The target is a PaaI family thioesterase from Alphaproteobacteria. Its site combines a stretch of β-strand near the N-terminus with a neighbouring helix and the loop that follows it.

Target sequence: MAAVLPMRPHAWELGAVEFRATPSARFFNPMGSVHGGWAMTMLDTAMGVAAHTTLKPGQTYASLDTSVRFVRPIMGKTGELRILGSVQSRGRRVITVNGRIENESGKLFALGTSACQITDPRSR

Starting minibinder, 80 residues: MKRLDEDTLAYRLLHASLGGAEAFQRAWRALSRDERRDILRARENGDEFIEAVMSLAIEQLMEEEGLDADEARRLLEEDA

In silico complex, binder last:
Amino acid sequence: MAAVLPMRPHAWELGAVEFRATPSARFFNPMGSVHGGWAMTMLDTAMGVAAHTTLKPGQTYASLDTSVRFVRPIMGKTGELRILGSVQSRGRRVITVNGRIENESGKLFALGTSACQITDPRSR
Amino acid sequence: MKRLDEDTLAYRLLHASLGGAEAFQRAWRALSRDERRDILRARENGDEFIEAVMSLAIEQLMEEEGLDADEARRLLEEDA
């Protein structure tokens, strides 16, 4: 649902994208930090969009794996976050992508990595 | 990175695509006919950002609506 993931596009280039997001109160656990699932979804989305900016027409990709490392808890007072996705490398069949969740000053809250297999109907 | 302008069609479509295929289609249909034609023309002319946005939308349509790629592409083109 769109209201569940209030990400806003902010900036882009070939192979990289930045979104902004502020988790709403519904995403916090009883301990006062955001559920890891929220962070995982933010990272997965940013990494996927970044990969899409490098695909040629007709190409698609399928995620092979996704890994997330939580670095600092995201608290109610953390404020607006930067959700960054960037292509690390692009091989013939595999794209590797990095993701980061930071605050405005660059403080790191979470990291993501993903490997995606490129599918091209014209490629054998 | 290039800052995205919230007033552009590309921004609005990318933003909508984050809500899934239904949200994208709603935003797509809310555009004027001329606006949809401009987007499709920009895609044909090789606009890299527009291509990325439309490619994402087509993939979402395939995954969420059960369409194949040609069906998804045709759906967007027929609405223009």

All structures and effects described here come from computational prediction rather than measurement, and real binding may differ.

The binder's N-terminal loop runs along target residues Pro9 to Glu13, its first helix lies against target Met7, Pro9 and Phe19, and its fourth helix meets target Trp12, His52 and Thr53. Each variant is made from the best design so far, called the baseline, and compared with it.

The first variant combines L18F and E59P. Binder Leu18, in the first helix, rests against target Met7 and Phe19, while Glu59, in the fourth, hydrogen-bonds to target His52. Predicted binding goes down sharply, and no reliable complex emerges. Proline may disrupt the helix, or phenylalanine may crowd its neighbours; the two effects cannot be separated.

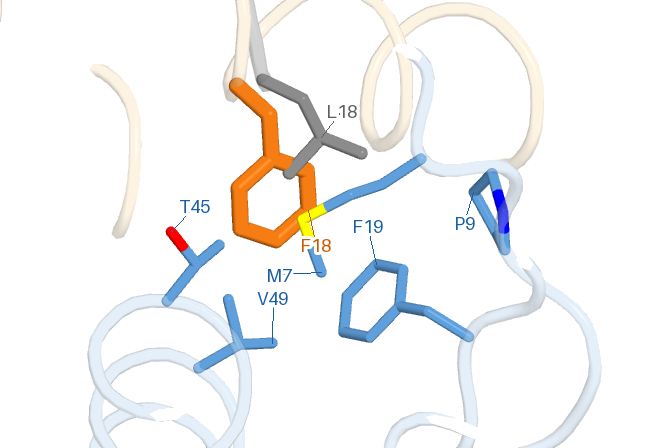
L18F is overlaid on the baseline pose, with the old side chain gray, the new one orange, and target Met7, Pro9, Phe19, Thr45 and Val49 blue. Dashes in these pictures mark polar contacts in a single prediction; the text goes by what most predictions agree on, which may be fewer bonds.

Next come M1K and Y11W. Binder Met1 lies among target Ala11, Trp12, Glu13, Ala16, Val17 and Glu18, and binder Tyr11 touches target Pro9. The variant is predicted to engage the target far less strongly than the baseline does. Its placement is uncertain. A charge may suit the partly nonpolar surroundings of Met1 poorly, although the larger ring at position 11 could also contribute.

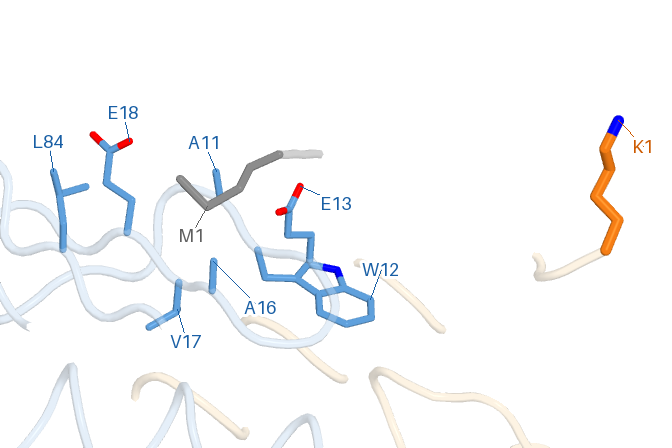
M1K is overlaid on the baseline pose among target Ala11, Trp12, Glu13, Ala16, Val17 and Glu18.

K2A and H15D alter two hydrogen-bonding residues. Binder Lys2 pairs backbone to backbone with target Trp12, while His15 bonds to the backbone of target Met7 and touches Pro9. Bearing these substitutions, the binder is expected to bind less strongly. No dependable arrangement is found. Alanine retains the backbone groups but favors an extended chain less, which is one possible cause.

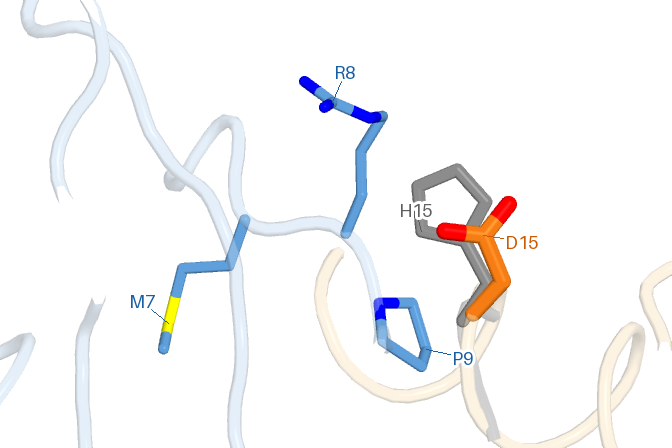
H15D is shown beside target Met7, Arg8 and Pro9.

M1Q changes the methionine lying against the target strand, and L56V shortens a fourth-helix leucine that touches target His52. Computed binding falls steeply, leaving no trustworthy contacts to inspect. Glutamine may be too polar to replace methionine, and β-branched valine has both less reach and less preference for a helix than leucine.

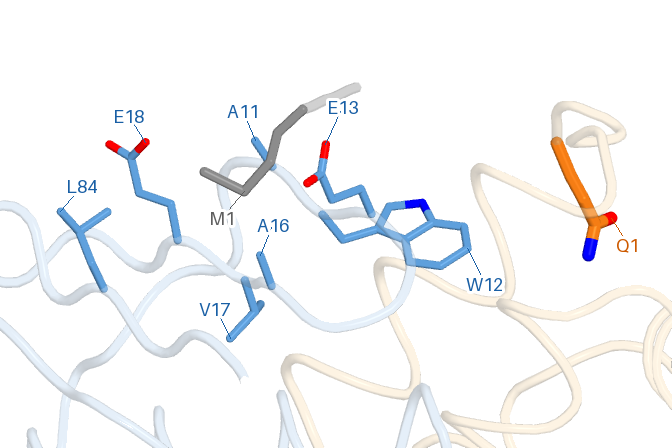
M1Q is overlaid on the baseline pose near target Ala11, Trp12, Ala16 and Val17.

H15D is now paired with E59S, replacing the binder side chains that hydrogen-bond to target Met7 and His52, respectively. This variant is predicted to engage the target about as strongly as the baseline, which is retained. Asp15 still touches target Pro9, while Ser59 only grazes target His52 and Tyr61. Neither hydrogen bond seems essential, which casts suspicion on K2A in the earlier pair.

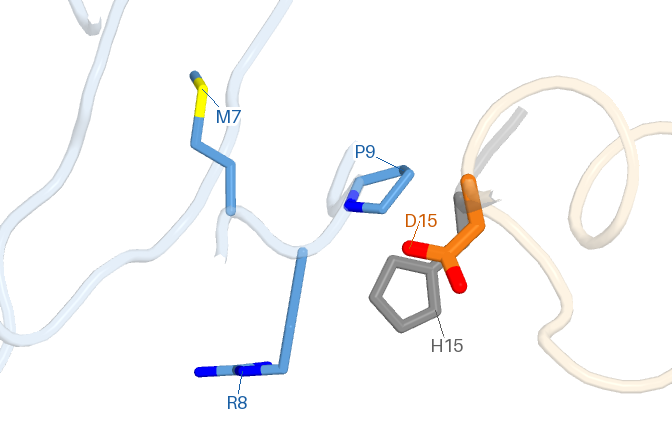
H15D appears with target Met7, Arg8 and Pro9.

E48K and A52F both lie in the fourth helix, where Glu48 touches target Leu14 and Ala52 touches target Thr53. With these substitutions, the binder is predicted to bind far more strongly, and both enter the baseline. Phe52 contacts target Trp12, Val49, His52 and Thr53, whereas Lys48 merely brushes Trp12. Binder Leu18 also gains contact with target Pro9. The phenyl ring plausibly fills space between the target's strand and helix that alanine leaves empty, though this pair alone cannot apportion the credit.

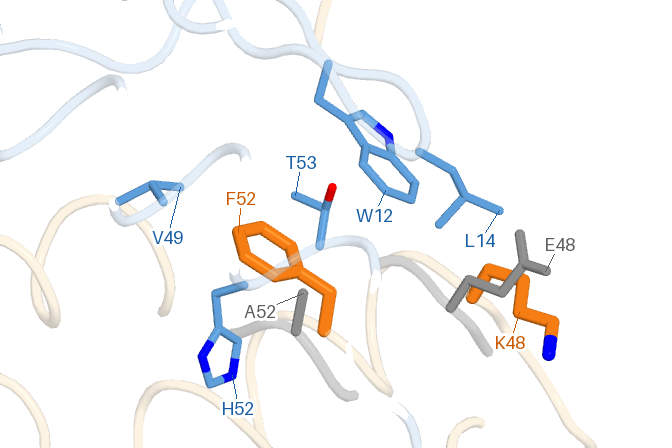
A52F and E48K are shown with target Trp12, Leu14, Val49, His52 and Thr53.

On this baseline, K2G and H15N change the binder's backbone partner for target Trp12 and the histidine that meets target Met7 and Pro9. Predicted binding drops sharply. The binder adopts a different orientation, in which neither new residue keeps a consistent contact. Glycine's flexibility may loosen the backbone pairing, although a contribution from Asn15 is not excluded.

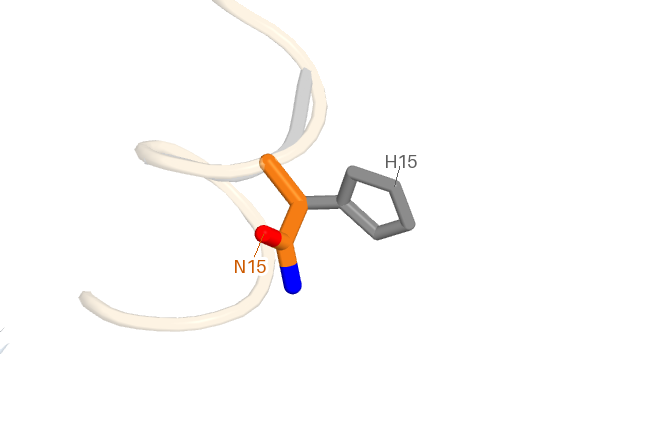
H15N is shown with the earlier binder overlaid on the new pose and no target residue near enough to draw.

L40R alters a third-helix residue with no lasting target contact, and F52A removes the ring that touches target Trp12, Val49, His52 and Thr53. The variant is computed to engage the target less strongly than the baseline. Ala52 reaches only His52 and Thr53 of those four. Elsewhere, binder Leu14 gains target Phe19 and Val49, but binder Leu4, Tyr11 and Leu18 each lose an interaction with target Pro9. The result supports a bridging role for Phe52, with the caveat that Arg40 could affect the binder's own fold.

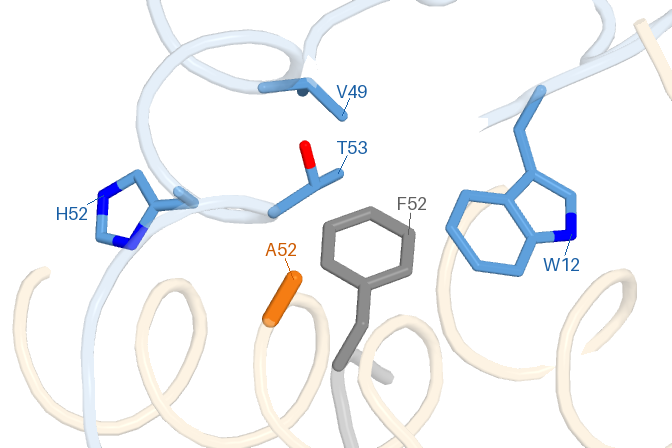
F52A is shown against target Trp12, Val49, His52 and Thr53.

L18Q and L56K replace two binder leucines, the first touching target Met7, Pro9 and Phe19 and the second target His52. So substituted, the binder is expected to bind far less strongly. It cannot be placed with confidence. Both edits put polar groups where hydrocarbon meets the target, and the nonpolar patch around position 18 probably offers an amide little in return for shedding water.

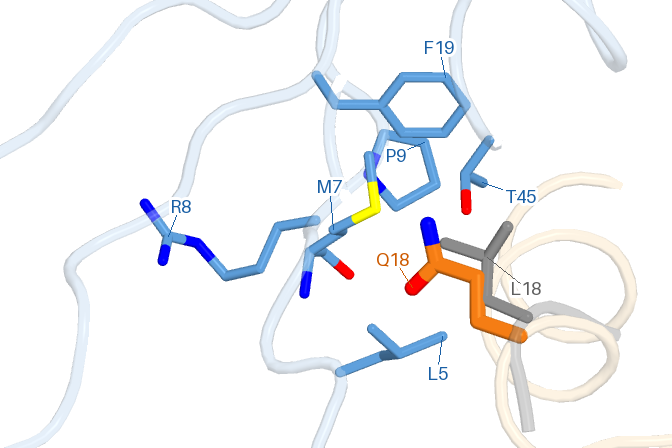
L18Q is overlaid on the baseline pose near target Leu5, Met7, Pro9 and Phe19.

K2F and R3L are neighbours in the binder's terminal loop, where Lys2 pairs with target Trp12 and Arg3 lies against target His10. Modelled binding goes down by a wide margin. Without a credible complex, contacts cannot explain the loss. Two added hydrophobic side chains may favor another conformation of the loop.

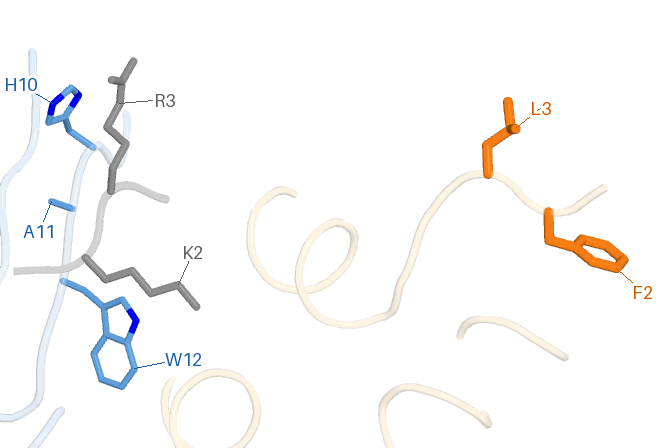
K2F and R3L are overlaid on the baseline pose beside target His10, Ala11 and Trp12.

The next pair is L4M and L18A. Binder Leu4 contacts target Pro9 through Trp12 and pairs with the His10 backbone, while Leu18 covers target Met7, Pro9 and Phe19. The variant is predicted to engage the target much less strongly than the baseline, and its position is unresolved. Alanine probably leaves the nonpolar patch uncovered, and the more flexible methionine may hold the loop less firmly.

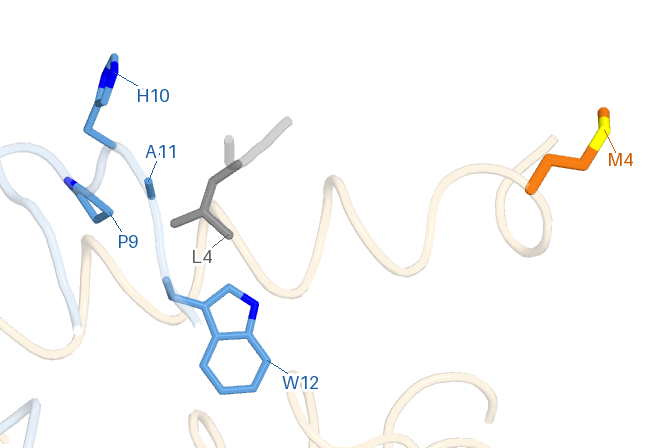
L4M is overlaid on the baseline pose with target Pro9, His10, Ala11 and Trp12.

K2T changes the residue paired with target Trp12, and E59A replaces a glutamate that hydrogen-bonds to target His52 and touches Thr60. Bearing these edits, the binder is predicted to bind more strongly, and it becomes the baseline. Thr2 keeps the backbone bond, while Ala59 only skims target His52, Gln59 and Thr60. Binder Ser55 and Met62 gain contacts with target Pro57 and Gly58, respectively. Threonine favors extended chains and alanine favors helices, so either edit may help by steadying the local backbone.

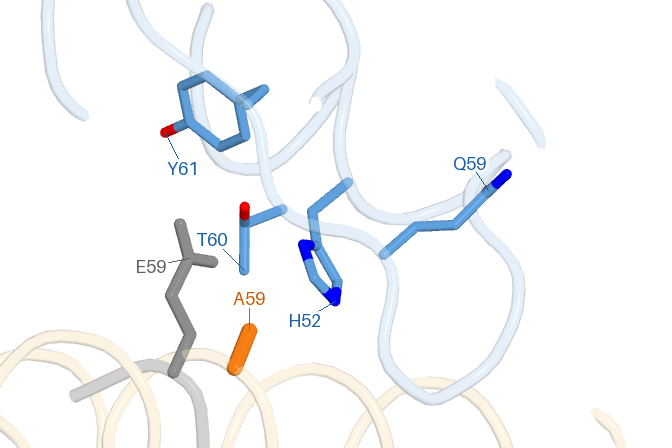
E59A is shown near target His52, Gln59, Thr60 and Tyr61.

H15D is then combined with L56M. Binder His15 meets target Met7 and Pro9, and Leu56 lies against target His52. Predicted binding stays about level, so the baseline stands. Asp15 keeps the Pro9 contact without the hydrogen bond to Met7, and binder Leu18 also loses touch with Met7. Met56 reaches target Val49 as well as His52. Small gains and losses may cancel.

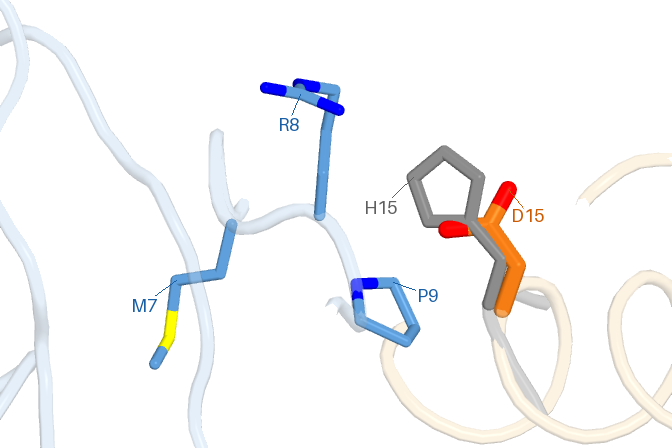
H15D is drawn alongside target Met7, Arg8 and Pro9.

M1Y replaces the methionine nestled between target Ala11 and Glu18, while R73Y alters a fifth-helix residue with no regular target contact. The variant is expected to engage the target far less strongly than the baseline. No well-defined complex results. A rigid, hydroxyl-bearing ring may not fit where methionine does, though Tyr73 could also act indirectly through the fold.

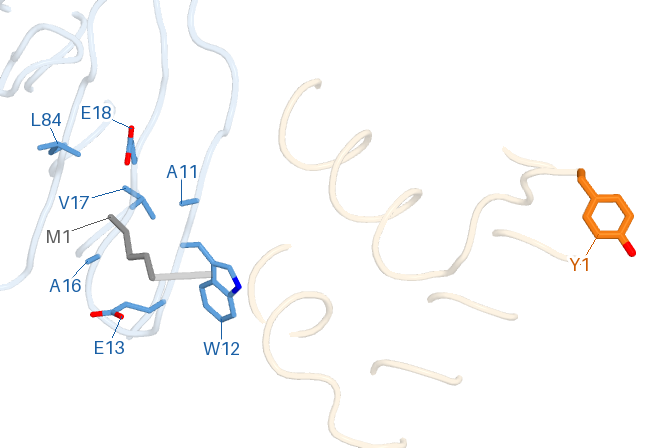
M1Y is overlaid on the baseline pose among target Ala11, Trp12, Val17, Glu18 and Leu84.

M1L and L56M exchange residue types between the binder's terminus, on the target strand, and its fourth helix, at target His52. With these substitutions, the binder binds with essentially unchanged predicted strength, and neither is kept. Leu1 touches the same six target residues as methionine but lacks its backbone hydrogen bond to Glu13. Met56 again adds target Val49, binder Ala59 settles against target Thr60, and binder Ser55 loses target Pro57. An aliphatic side chain of similar size appears sufficient at position 1.

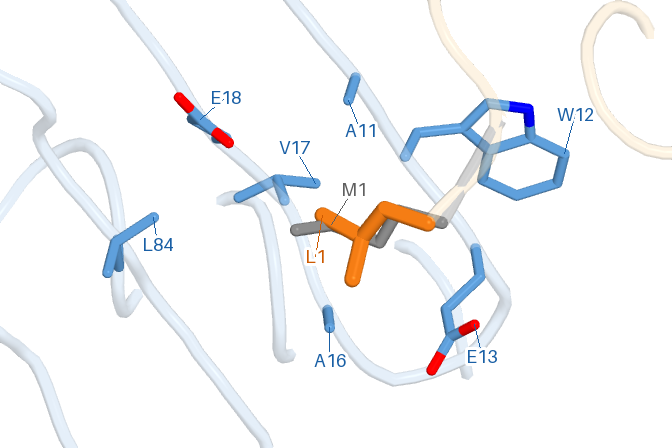
M1L is shown with target Ala11, Trp12, Glu13, Ala16, Val17 and Glu18.

H15D and E22R change the histidine beside target Met7 and Pro9 and a second-helix glutamate that makes no sustained target contact. Computed binding stays roughly where it is, as does the baseline. Asp15 again touches Pro9, and Arg22 remains outside the interface. This adds to the evidence that the hydrogen bond from His15 is dispensable.

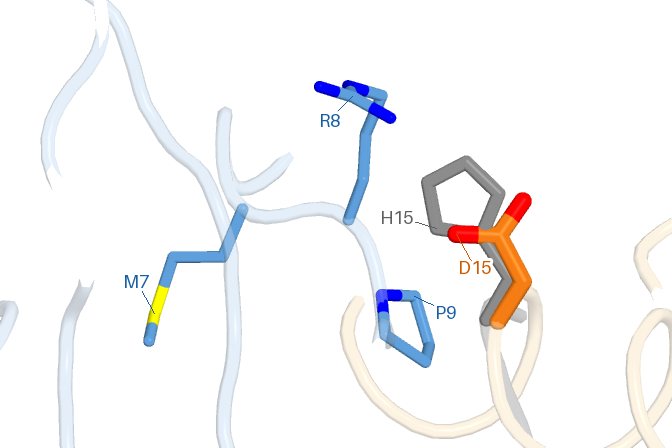
H15D is pictured next to target Met7, Arg8 and Pro9.

M1L is also tried with K48E. Binder Met1 lies on the target strand, and Lys48 now rests against target Trp12. The variant is predicted to engage the target about as strongly as the baseline and is not adopted. Leu1 keeps the same neighbours, Glu48 still touches Trp12, and binder His15 gains target Arg8. Charge at position 48 seems to matter little, which points to Phe52 as the main source of the earlier large gain.

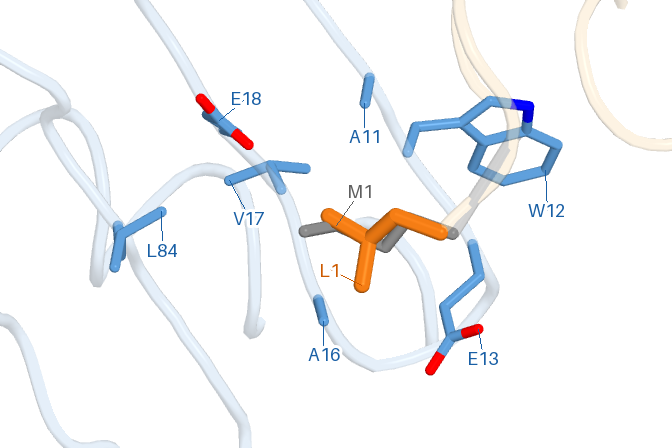
M1L is drawn among target Ala11, Trp12, Ala16, Val17 and Leu84.

The best design overall carries K2T, E48K, A52F and E59A. It is predicted to bind far more strongly than the starting design, through a confidently modelled interface.

Final sequence: MTRLDEDTLAYRLLHASLGGAEAFQRAWRALSRDERRDILRARENGDKFIEFVMSLAIAQLMEEEGLDADEARRLLEEDA

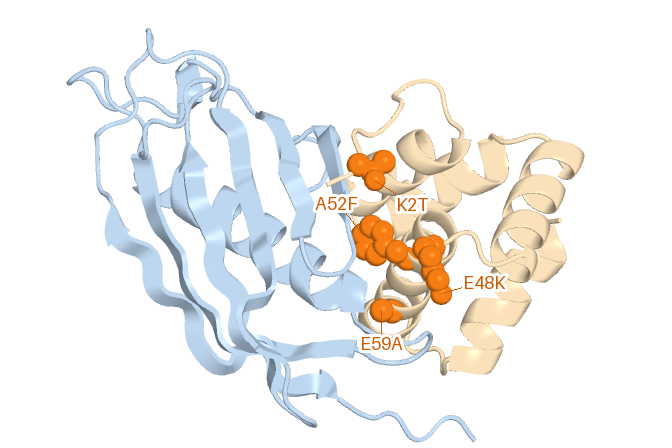
The whole complex shows the target in pale blue and the binder in pale orange, with side chains that differ from the start as orange spheres.

For this target, the predictions favor a binder that pairs with the strand and covers the nonpolar surface beside it. The best-supported feature is phenylalanine at binder position 52, spanning target Trp12, Val49, His52 and Thr53. Along the strand, they favor methionine or leucine at position 1, followed by Thr2, Arg3 and Leu4, with backbone bonds to target Trp12 and His10. Leucine suits binder position 18, over target Met7, Pro9 and Phe19, while leucine or methionine suits 56 and a small residue such as alanine suffices at 59. Position 15 accepts aspartate, and 48 accepts either charge.

The choices to avoid are less certain, because each is seen alongside a second edit. The predictions disfavor lysine, glutamine or tyrosine at binder position 1; glycine, alanine or phenylalanine at 2; a smaller, polar or aromatic replacement at 18; alanine at 52; valine or lysine at 56; and proline at 59, within the fourth helix.